Design review of a nanobody against a Flavobacterium DUF4142 domain-containing protein

Target, the DUF4142 domain-containing protein or possibly one domain of it: MSPDVTASLDFNSLSSLNESNKKVIDISSIIYKQNKRIPNLDLILKVKEDHQENDRDLKELSKENLIVIPKPFYQLKLNKDSLRNKNSTKYLVKLMIREIDVQIDLLETIKDTTTNADFRSFAAKSSSTLKQNHEDLAMSFNL

Starting nanobody, numbered sequentially along the chain: QVQLQESGGGLVQAGGSLRLSCAASGNTDSLNLMGWYRQAPGKEREFVAAIFSDGLIVYADSVKGRFTISRDNAKNTVYLQMNSLKPEDTAVYYCASRAKEYWGQGTQVTVSS

This is the structural model for those sequences.
């Protein structure tokens, strides 16, 4: 057996991570625009800031490693009836948590497969932050 | 609250095949990833393969080309087809979802030379 092939960064995993990260930023912005007086708005803004930091870190690491991550192609698929419901914030937070869970799974996979120490460190730090985001959002919105 | 249960492990000769299953039960609507990890005696747990709900599949380099991961969404079950098994594949194989750290109890795979 000769599995000395060094595990490389999974380009598809980085692309999926980038897309999911931007979706959370978008959803958090929608929540903020809908109502600036909701309880726990400070938590929503903290989650947005954490994702903005991840976006900057990923861009910097990709540039330093000469990796081009394609721009994501997506449209948020939001249920319009749920957006008109007075529980629309809780609906949007559930969508955020789903995306956060996607990112955690991707980050743990990157951490477990990458041979790049900078990406491993980024994945470990980001996964820890996002696990906290999940816990805080779930507790604060009874999810 | 999700429970993960592995099955399909056993003893097989080198060059042989096994198919592992991981069934998820409970509140599975939030599961995005179902993946396989393994732990050999005296070693740290290592990643084997993962399949995401959007169809993204990732393999560890050591198993690429020999193992195939698939899922049956109707049954909330993920399969790991392991071909061309080597003694180095001997380990306890765990099914996992890392977002909430759900782990199965593990199934033993032993590959004899």
């Amino acid at each position: 057996m000769s599995p000395d092939v060094t595990a490389s960064l999974d380009f598809n995993s980085l692309s999926s991570l980038n897309e999911s990260n931007k979706k959370v930023i978008d959803i958090s912005s929608i929540i903020y625009k809908q109502n600036k007086r909701i309880p726990n708005l400070d938590l929503i803004l903290k989650v947005k800031e954490d994702h903005q930091e991840n976006d900057r870190d990923l861009k910097e690491l990709s540039k330093e490693n000469l990796i081009v991550i394609p721009k994501p192609f997506y449209q948020l698929k939001l249920n319009k009836d749920s957006l008109r419901n007075k529980n629309s914030t809780k609906y949007l937070v559930k969508l955020m948590i789903r995306e956060i869970d996607v990112q955690i799974d991707l980050l743990e996979t990157i951490k477990d497969t990458t041979t790049n120490a900078d990406f491993r460190s980024f994945a470990a730090k980001s996964s820890s932050t996002l696990k906290q985001n999940h816990e805080d959002l779930a507790m604060s919105f009874n999810l | 609250q999700v429970q993960l249960q592995e099955s399909g492990g056993g003893l097989v000769q080198a060059g042989g095949s096994l198919r592992l299953s991981c069934a998820a039960s409970g509140n599975t609507d939030s599961l995005n990833l179902m993946g396989w990890y393994r732990q050999a005696p005296g070693k740290e747990r290592e990643f084997v393969a993962a399949i995401f709900s959007d169809g993204l599949i990732v393999y560890a380099d050591s198993v690429k080309g020999r193992f195939t991961i698939s899922r049956d969404n109707a049954k909330n079950t993920v399969y790991l087809q392991m071909n061309s098994l080597k003694p180095e594949d001997t380990a306890v194989y765990y099914c996992a979802s890392r977002a909430k750290e759900y782990w199965g109890q593990g199934t033993q795979v032993t590959v004899s030379s």

All structures and binding effects here are model predictions, and experiments might show something different.

Round 1. Under the L56A swap in CDR2, interaction with the target was predicted to be disfavoured. The binder's L56 had rested against target N12, and with alanine there the complex could not be modelled with confidence. A methyl group may have been too short to cover that patch. The starting design remained the template.

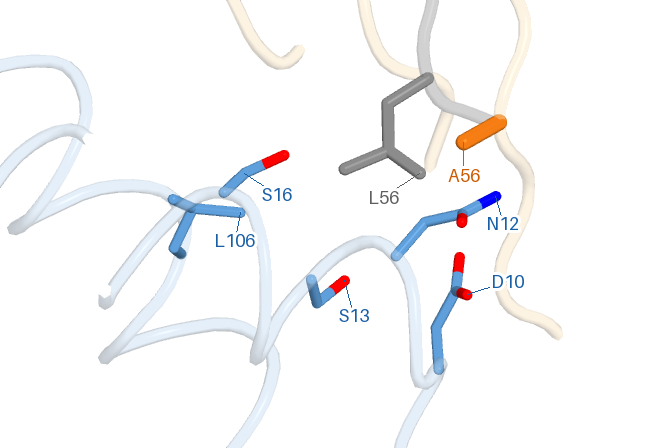
The L56A swap near target N12, S13 and L106, with the old side chain in gray, the new one in orange and target residues in blue. Each close-up shows one of several predicted models, with close polar atoms joined by dashes; the description keeps to bonds found in a majority of the models.

Round 2. With S30A and L33M in CDR1 and F52V in CDR2, the predicted grip on the target was looser than before. In the template, binder S30 had grazed target D101, L33 had lain against target D105, and F52 had covered target D105 and L106. The variant had no reliable bound structure, and the loss could not be assigned to any one swap. None was kept.

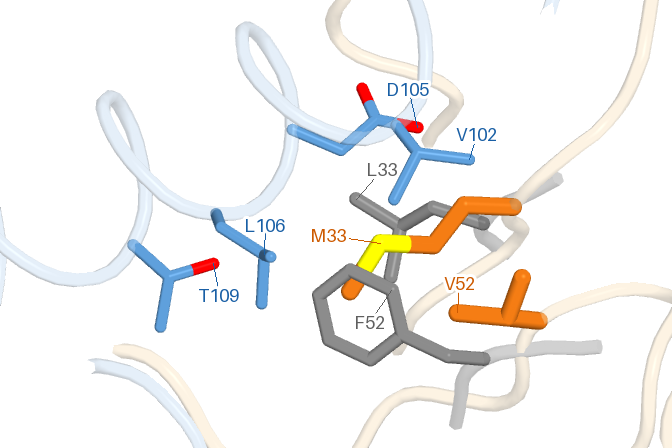
F52V and L33M beside target V102, D105, L106 and T109.

Round 3. F52R alone gave what was predicted to be a worse binder, and was dropped. No dependable pose emerged. Arginine might in principle have paired with target D105, but the binder's phenyl ring had also covered target L106, a hydrophobic neighbour that probably suited a flexible, charged side chain poorly.

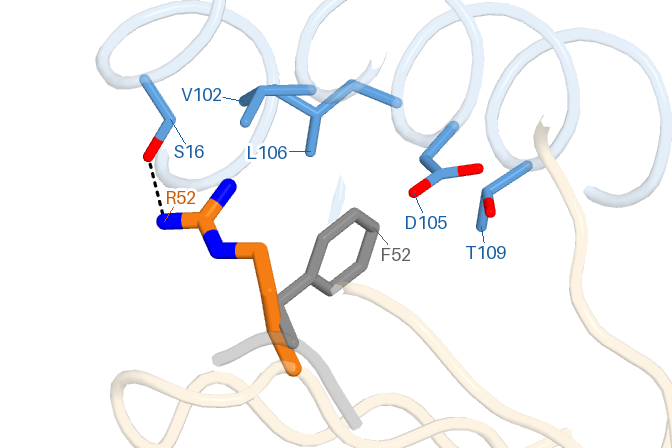
F52R among target S16, V102, D105, L106 and T109.

Round 4. Under T28I and L33R in CDR1 with A99G in CDR3, binding was computed to be less favourable, so the template stood. Binder T28 had made no lasting contact, while L33 had leaned on target D105. Binder A99 had touched target D101 and I104, with its backbone hydrogen-bonded to D105. The variant's placement was uncertain. Crowding by arginine or added flexibility from glycine could have contributed, but these effects were not separated.

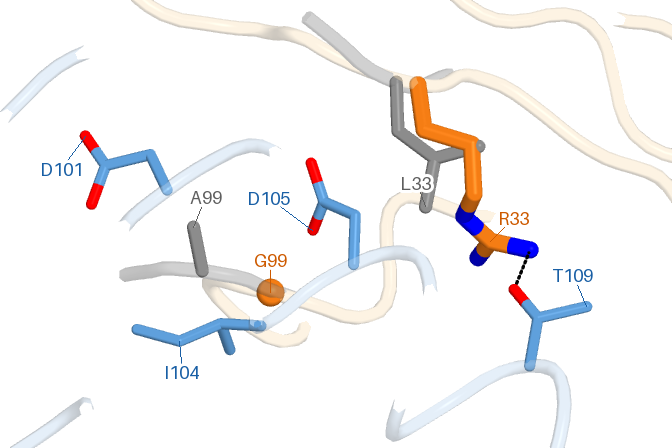
A99G and L33R near target D101, I104, D105 and T109.

Round 5. The D54I variant, changed in CDR2, had a far tighter predicted grip and became the template. Aspartate and isoleucine both only brushed target S16. Elsewhere, binder Y37 gained packing against target D112, while binder R98 lost its backbone hydrogen bond to target D105 and binder A99 moved off target I104. These shifts did not explain so large a gain. Removing a negative charge may have eased the approach to a surface rich in acidic residues.

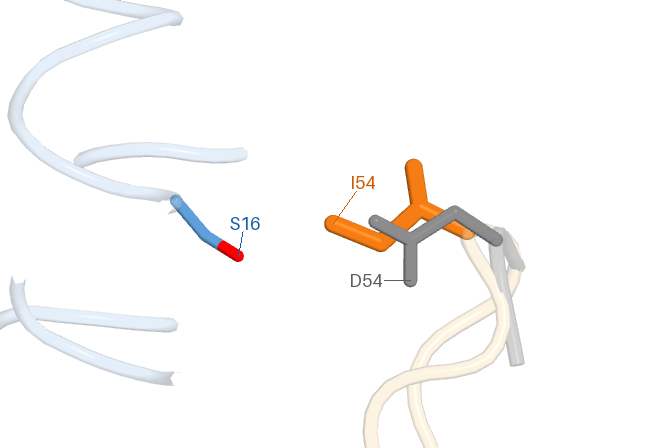
D54I beside target S16.

Round 6. F52Q and V58I in CDR2, together with R98P in CDR3, were predicted to make a much worse binder and were discarded. Binder F52 had covered target D105 and L106, and V58 had sat against target T109. The binder's R98 had only skimmed target D105 and H134 in this template. No trustworthy pose remained. Losing the ring, enlarging the valine and constraining the loop with proline were all possible causes.

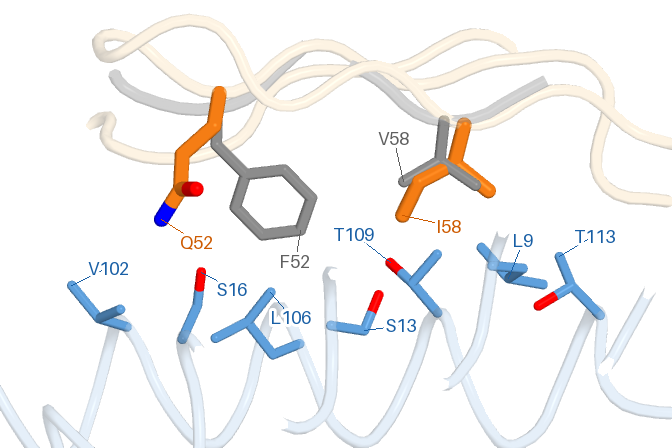
V58I and F52Q near target S13, V102, L106, T109 and T113.

Round 7. Under V58Y, interaction with the target was predicted to be strongly disfavoured, and valine was retained. The tyrosine kept the contact with target T109 and added a hydrogen bond to target S13, while binder N32 gained one to target D105. However, binder F47 in the framework lost its packing against T109. The larger ring may have disturbed the fit around that threonine, at a cost the new hydrogen bonds did not repay.

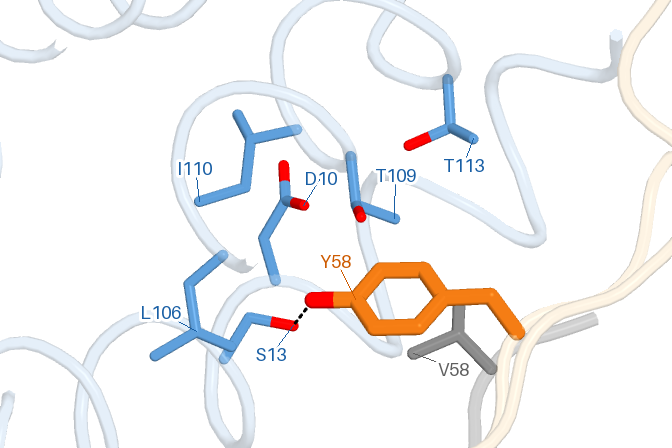
V58Y among target D10, S13, L106, T109 and T113.

Round 8. The F52L variant's modelled grip was far looser than the template's, and it was set aside. Where phenylalanine had lain over target D105 and L106, leucine yielded no confident arrangement. Since leucine is also hydrophobic, the site appeared to need more than a greasy side chain, perhaps the reach and flat face of the ring.

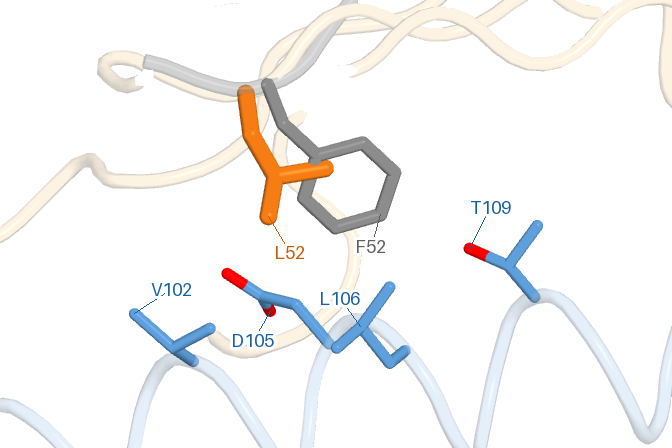
F52L near target V102, D105, L106 and T109.

Round 9. L33G in CDR1 with L56I and V58T in CDR2 was rated a much worse binder in the predictions, leaving the template unchanged. Binder L33 had contacted target D105, L56 had contacted target N12 and S13, and V58 had contacted target T109. The swaps respectively removed a side chain, moved a branch point and introduced a hydroxyl. The complex could not be placed reliably, and their individual costs were unknown.

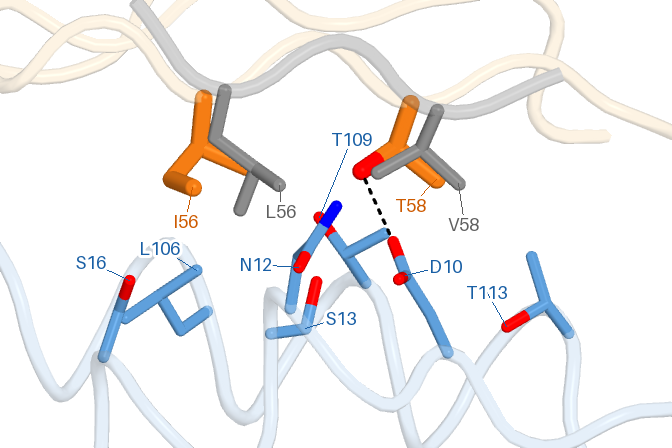
L56I and V58T near target D10, N12, S13, L106 and T109.

Round 10. Under F52V, now on its own, binding was predicted to be heavily disfavoured, and the swap was not kept. Again there was no dependable pose. Valine was probably too short to span target D105 and L106 as the ring had. This swap could therefore have accounted for the decline in round 2, although the template then was different.

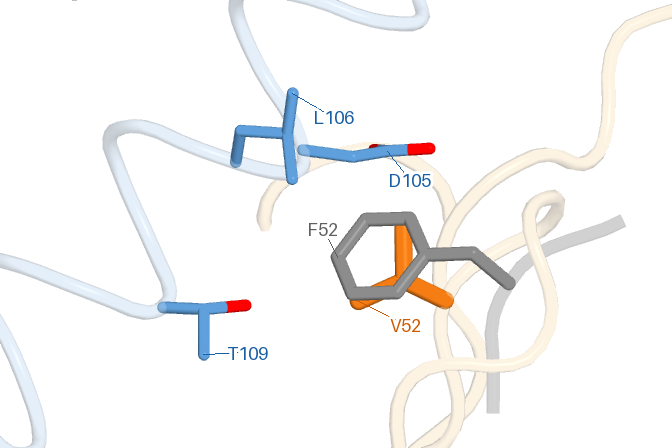
F52V facing target D105, L106 and T109.

Round 11. The F52Y variant's computed hold was much weaker than the template's, so phenylalanine stayed. Tyrosine preserved the ring that had covered target D105 and L106, yet gave no well-defined complex. An aromatic side chain was evidently not enough, and the added hydroxyl may have lacked room or a hydrogen-bonding partner.

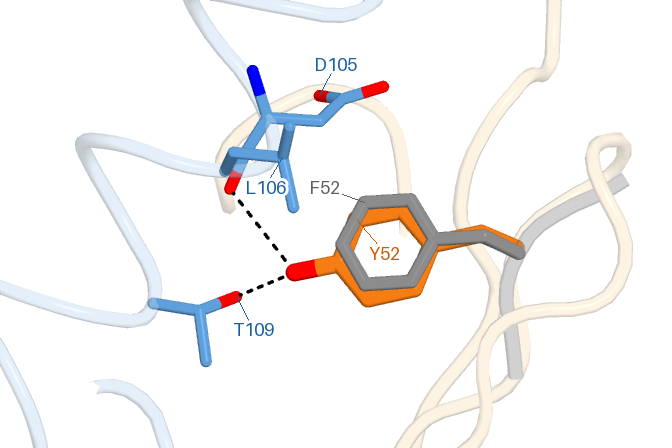
F52Y beside target D105, L106 and T109.

Round 12. I57R in CDR2 was expected to be a worse binder and was not carried forward. Both side chains made only glancing contact with target D10, and arginine formed no salt bridge to it. The neighbouring binder L56 lost its contact with target S13, suggesting that the swap acted indirectly by shifting this stretch of the nanobody.

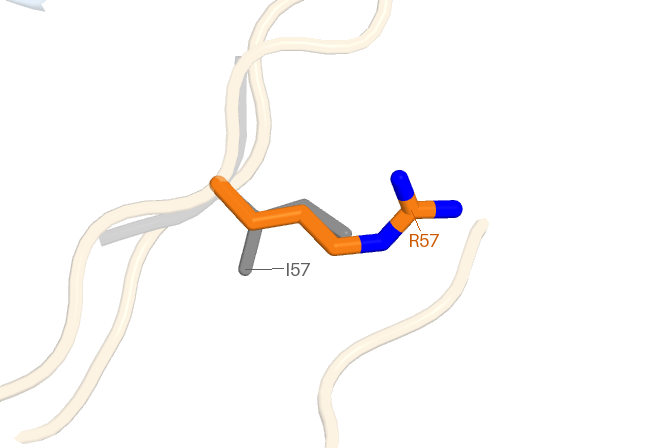
I57R, with no target residue close enough to be drawn.

Round 13. Under F52P, the predicted interaction was far less favourable, and the template was retained. No credible pose replaced the one in which phenylalanine covered target D105 and L106. Proline could have distorted the CDR2 backbone, but the other replacements suggested that losing phenylalanine's particular fit was reason enough.

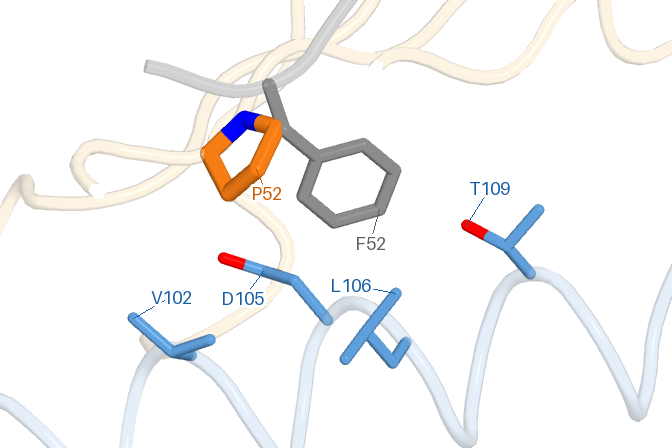
F52P near target V102, D105, L106 and T109.

Round 14. With A99W in CDR3, the predicted grip was tighter than before, and the variant became the template. Alanine had touched target E108 and hydrogen-bonded to target D105 through its backbone. Tryptophan kept both interactions and extended over target D101, I104 and K131. Its broad ring probably helped by covering the isoleucine and the nonpolar stems of the charged residues, which alanine had been too small to span.

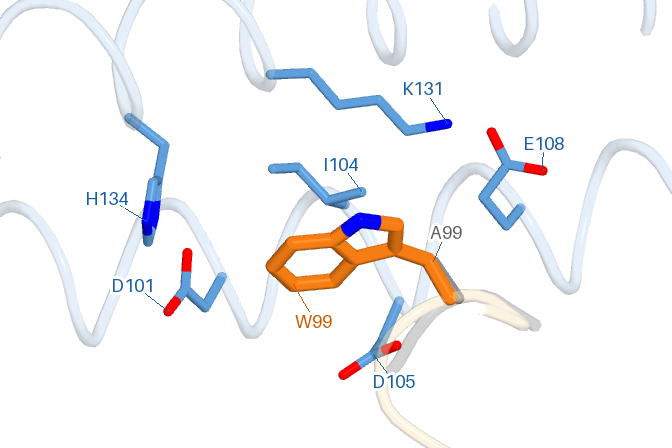
A99W among target D101, I104, D105, E108, K131 and H134.

Round 15. N32T and L33A in CDR1, with S53E in CDR2, were predicted to make a far better binder, and all were carried into the template. Binder N32 had rested on target V102. Threonine lay against target R98, D101 and V102, and hydrogen-bonded to target D105 and the backbone of D101. Binder A33 kept the leucine's contact with D105 and added a backbone hydrogen bond to it. Binder S53 had lacked a steady partner, whereas glutamate formed a salt bridge with target R98 and touched V102. The backbones of binder D29 and L31 also hydrogen-bonded to target R98, and binder I54 reached V102. CDR1 seemed to have settled closer to the helix, though no single swap could be credited.

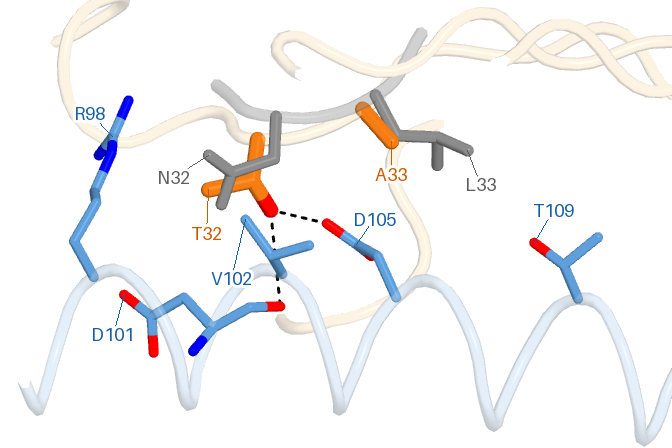
N32T and L33A near target R98, D101, V102, D105 and T109.

Round 16. Under S97H in CDR3, interaction was predicted to be strongly disfavoured, and serine was kept. Neither residue did more than graze target D105. Binder W99 gained contacts with target D105 and E108, but binder L31 lost its backbone hydrogen bond to target R98, and T32 lost both its packing and its hydrogen bond with target D101. The bulkier histidine may have displaced CDR1 from its close fit.

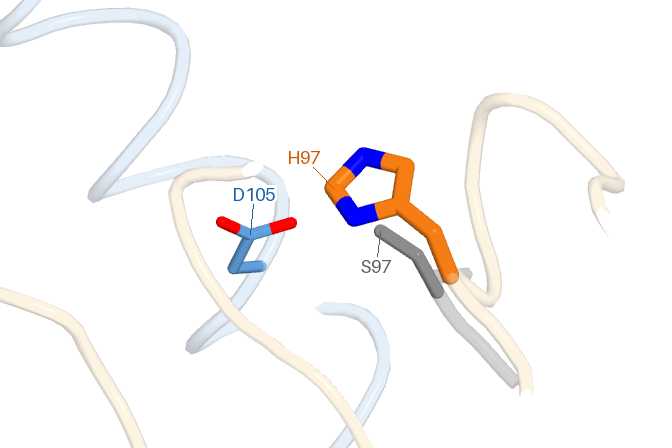
S97H beside target D105.

Round 17. The W99G variant's predicted grip was looser than before, and tryptophan stayed. In this template, W99 had covered target D101, I104, K131 and H134 and hydrogen-bonded to D101. Glycine kept only the backbone bond to target D105. Binder K100 gained a salt bridge with target E108 but also approached the like-charged target K111. Binder F52, E53 and V58 lost contact with target T109, V102 and D10, respectively. Together with round 14, this pointed to the large side chain as the source of the benefit.

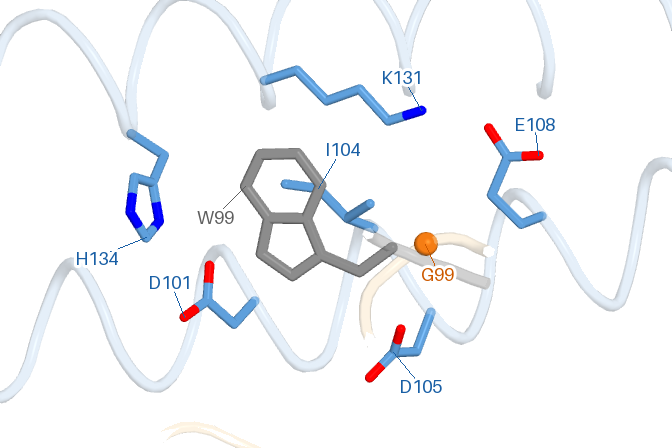
W99G among target D101, I104, D105, E108, K131 and H134.

The best design overall came from round 15 and carried N32T, L33A, S53E, D54I and A99W. It was predicted to bind far better than the starting nanobody, with a confidently modelled interface.

Final sequence: QVQLQESGGGLVQAGGSLRLSCAASGNTDSLTAMGWYRQAPGKEREFVAAIFEIGLIVYADSVKGRFTISRDNAKNTVYLQMNSLKPEDTAVYYCASRWKEYWGQGTQVTVSS

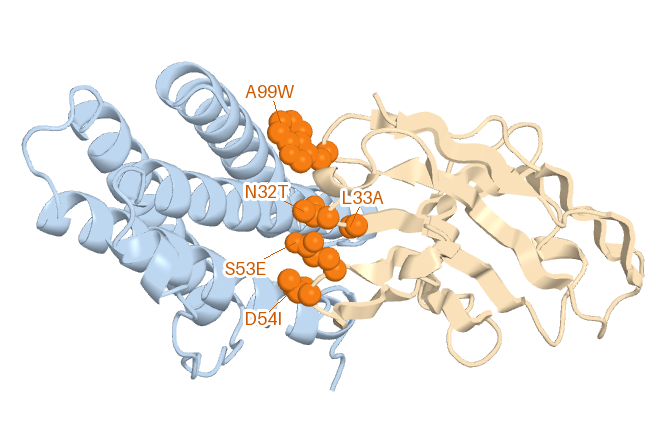
The final complex, with the target in pale blue, the binder in pale orange and the side chains that differ from the start as orange spheres.

The predictions favoured a binder fitted along the target's helical surface from R98 to T113, with D105 at its centre. Phenylalanine at binder position 52, covering target D105, L106 and T109, was the clearest requirement, as every replacement tried cost the design a confident pose. At binder position 99, tryptophan was preferred to alanine or glycine, spreading across target D101, I104, K131 and H134 while its backbone bonded to D105.

Around target R98 and V102, the favoured combination was small side chains at binder positions 32 and 33, threonine and alanine, with glutamate at 53 to pair with the arginine. Isoleucine was much preferred to aspartate at binder position 54. Further along the helix, binder Y37 bonded to target D112, F47 lay on target T109 and T113, and the binder's own R98 formed salt bridges with target E108 and D112, although none of these was tested alone.

Besides replacing F52, the changes the predictions argued against were shortening binder L56, placing arginine at 57, and adding a bulky ring at 58 or 97. New hydrogen bonds or salt bridges did not improve predicted binding in the variants that gave up established packing elsewhere.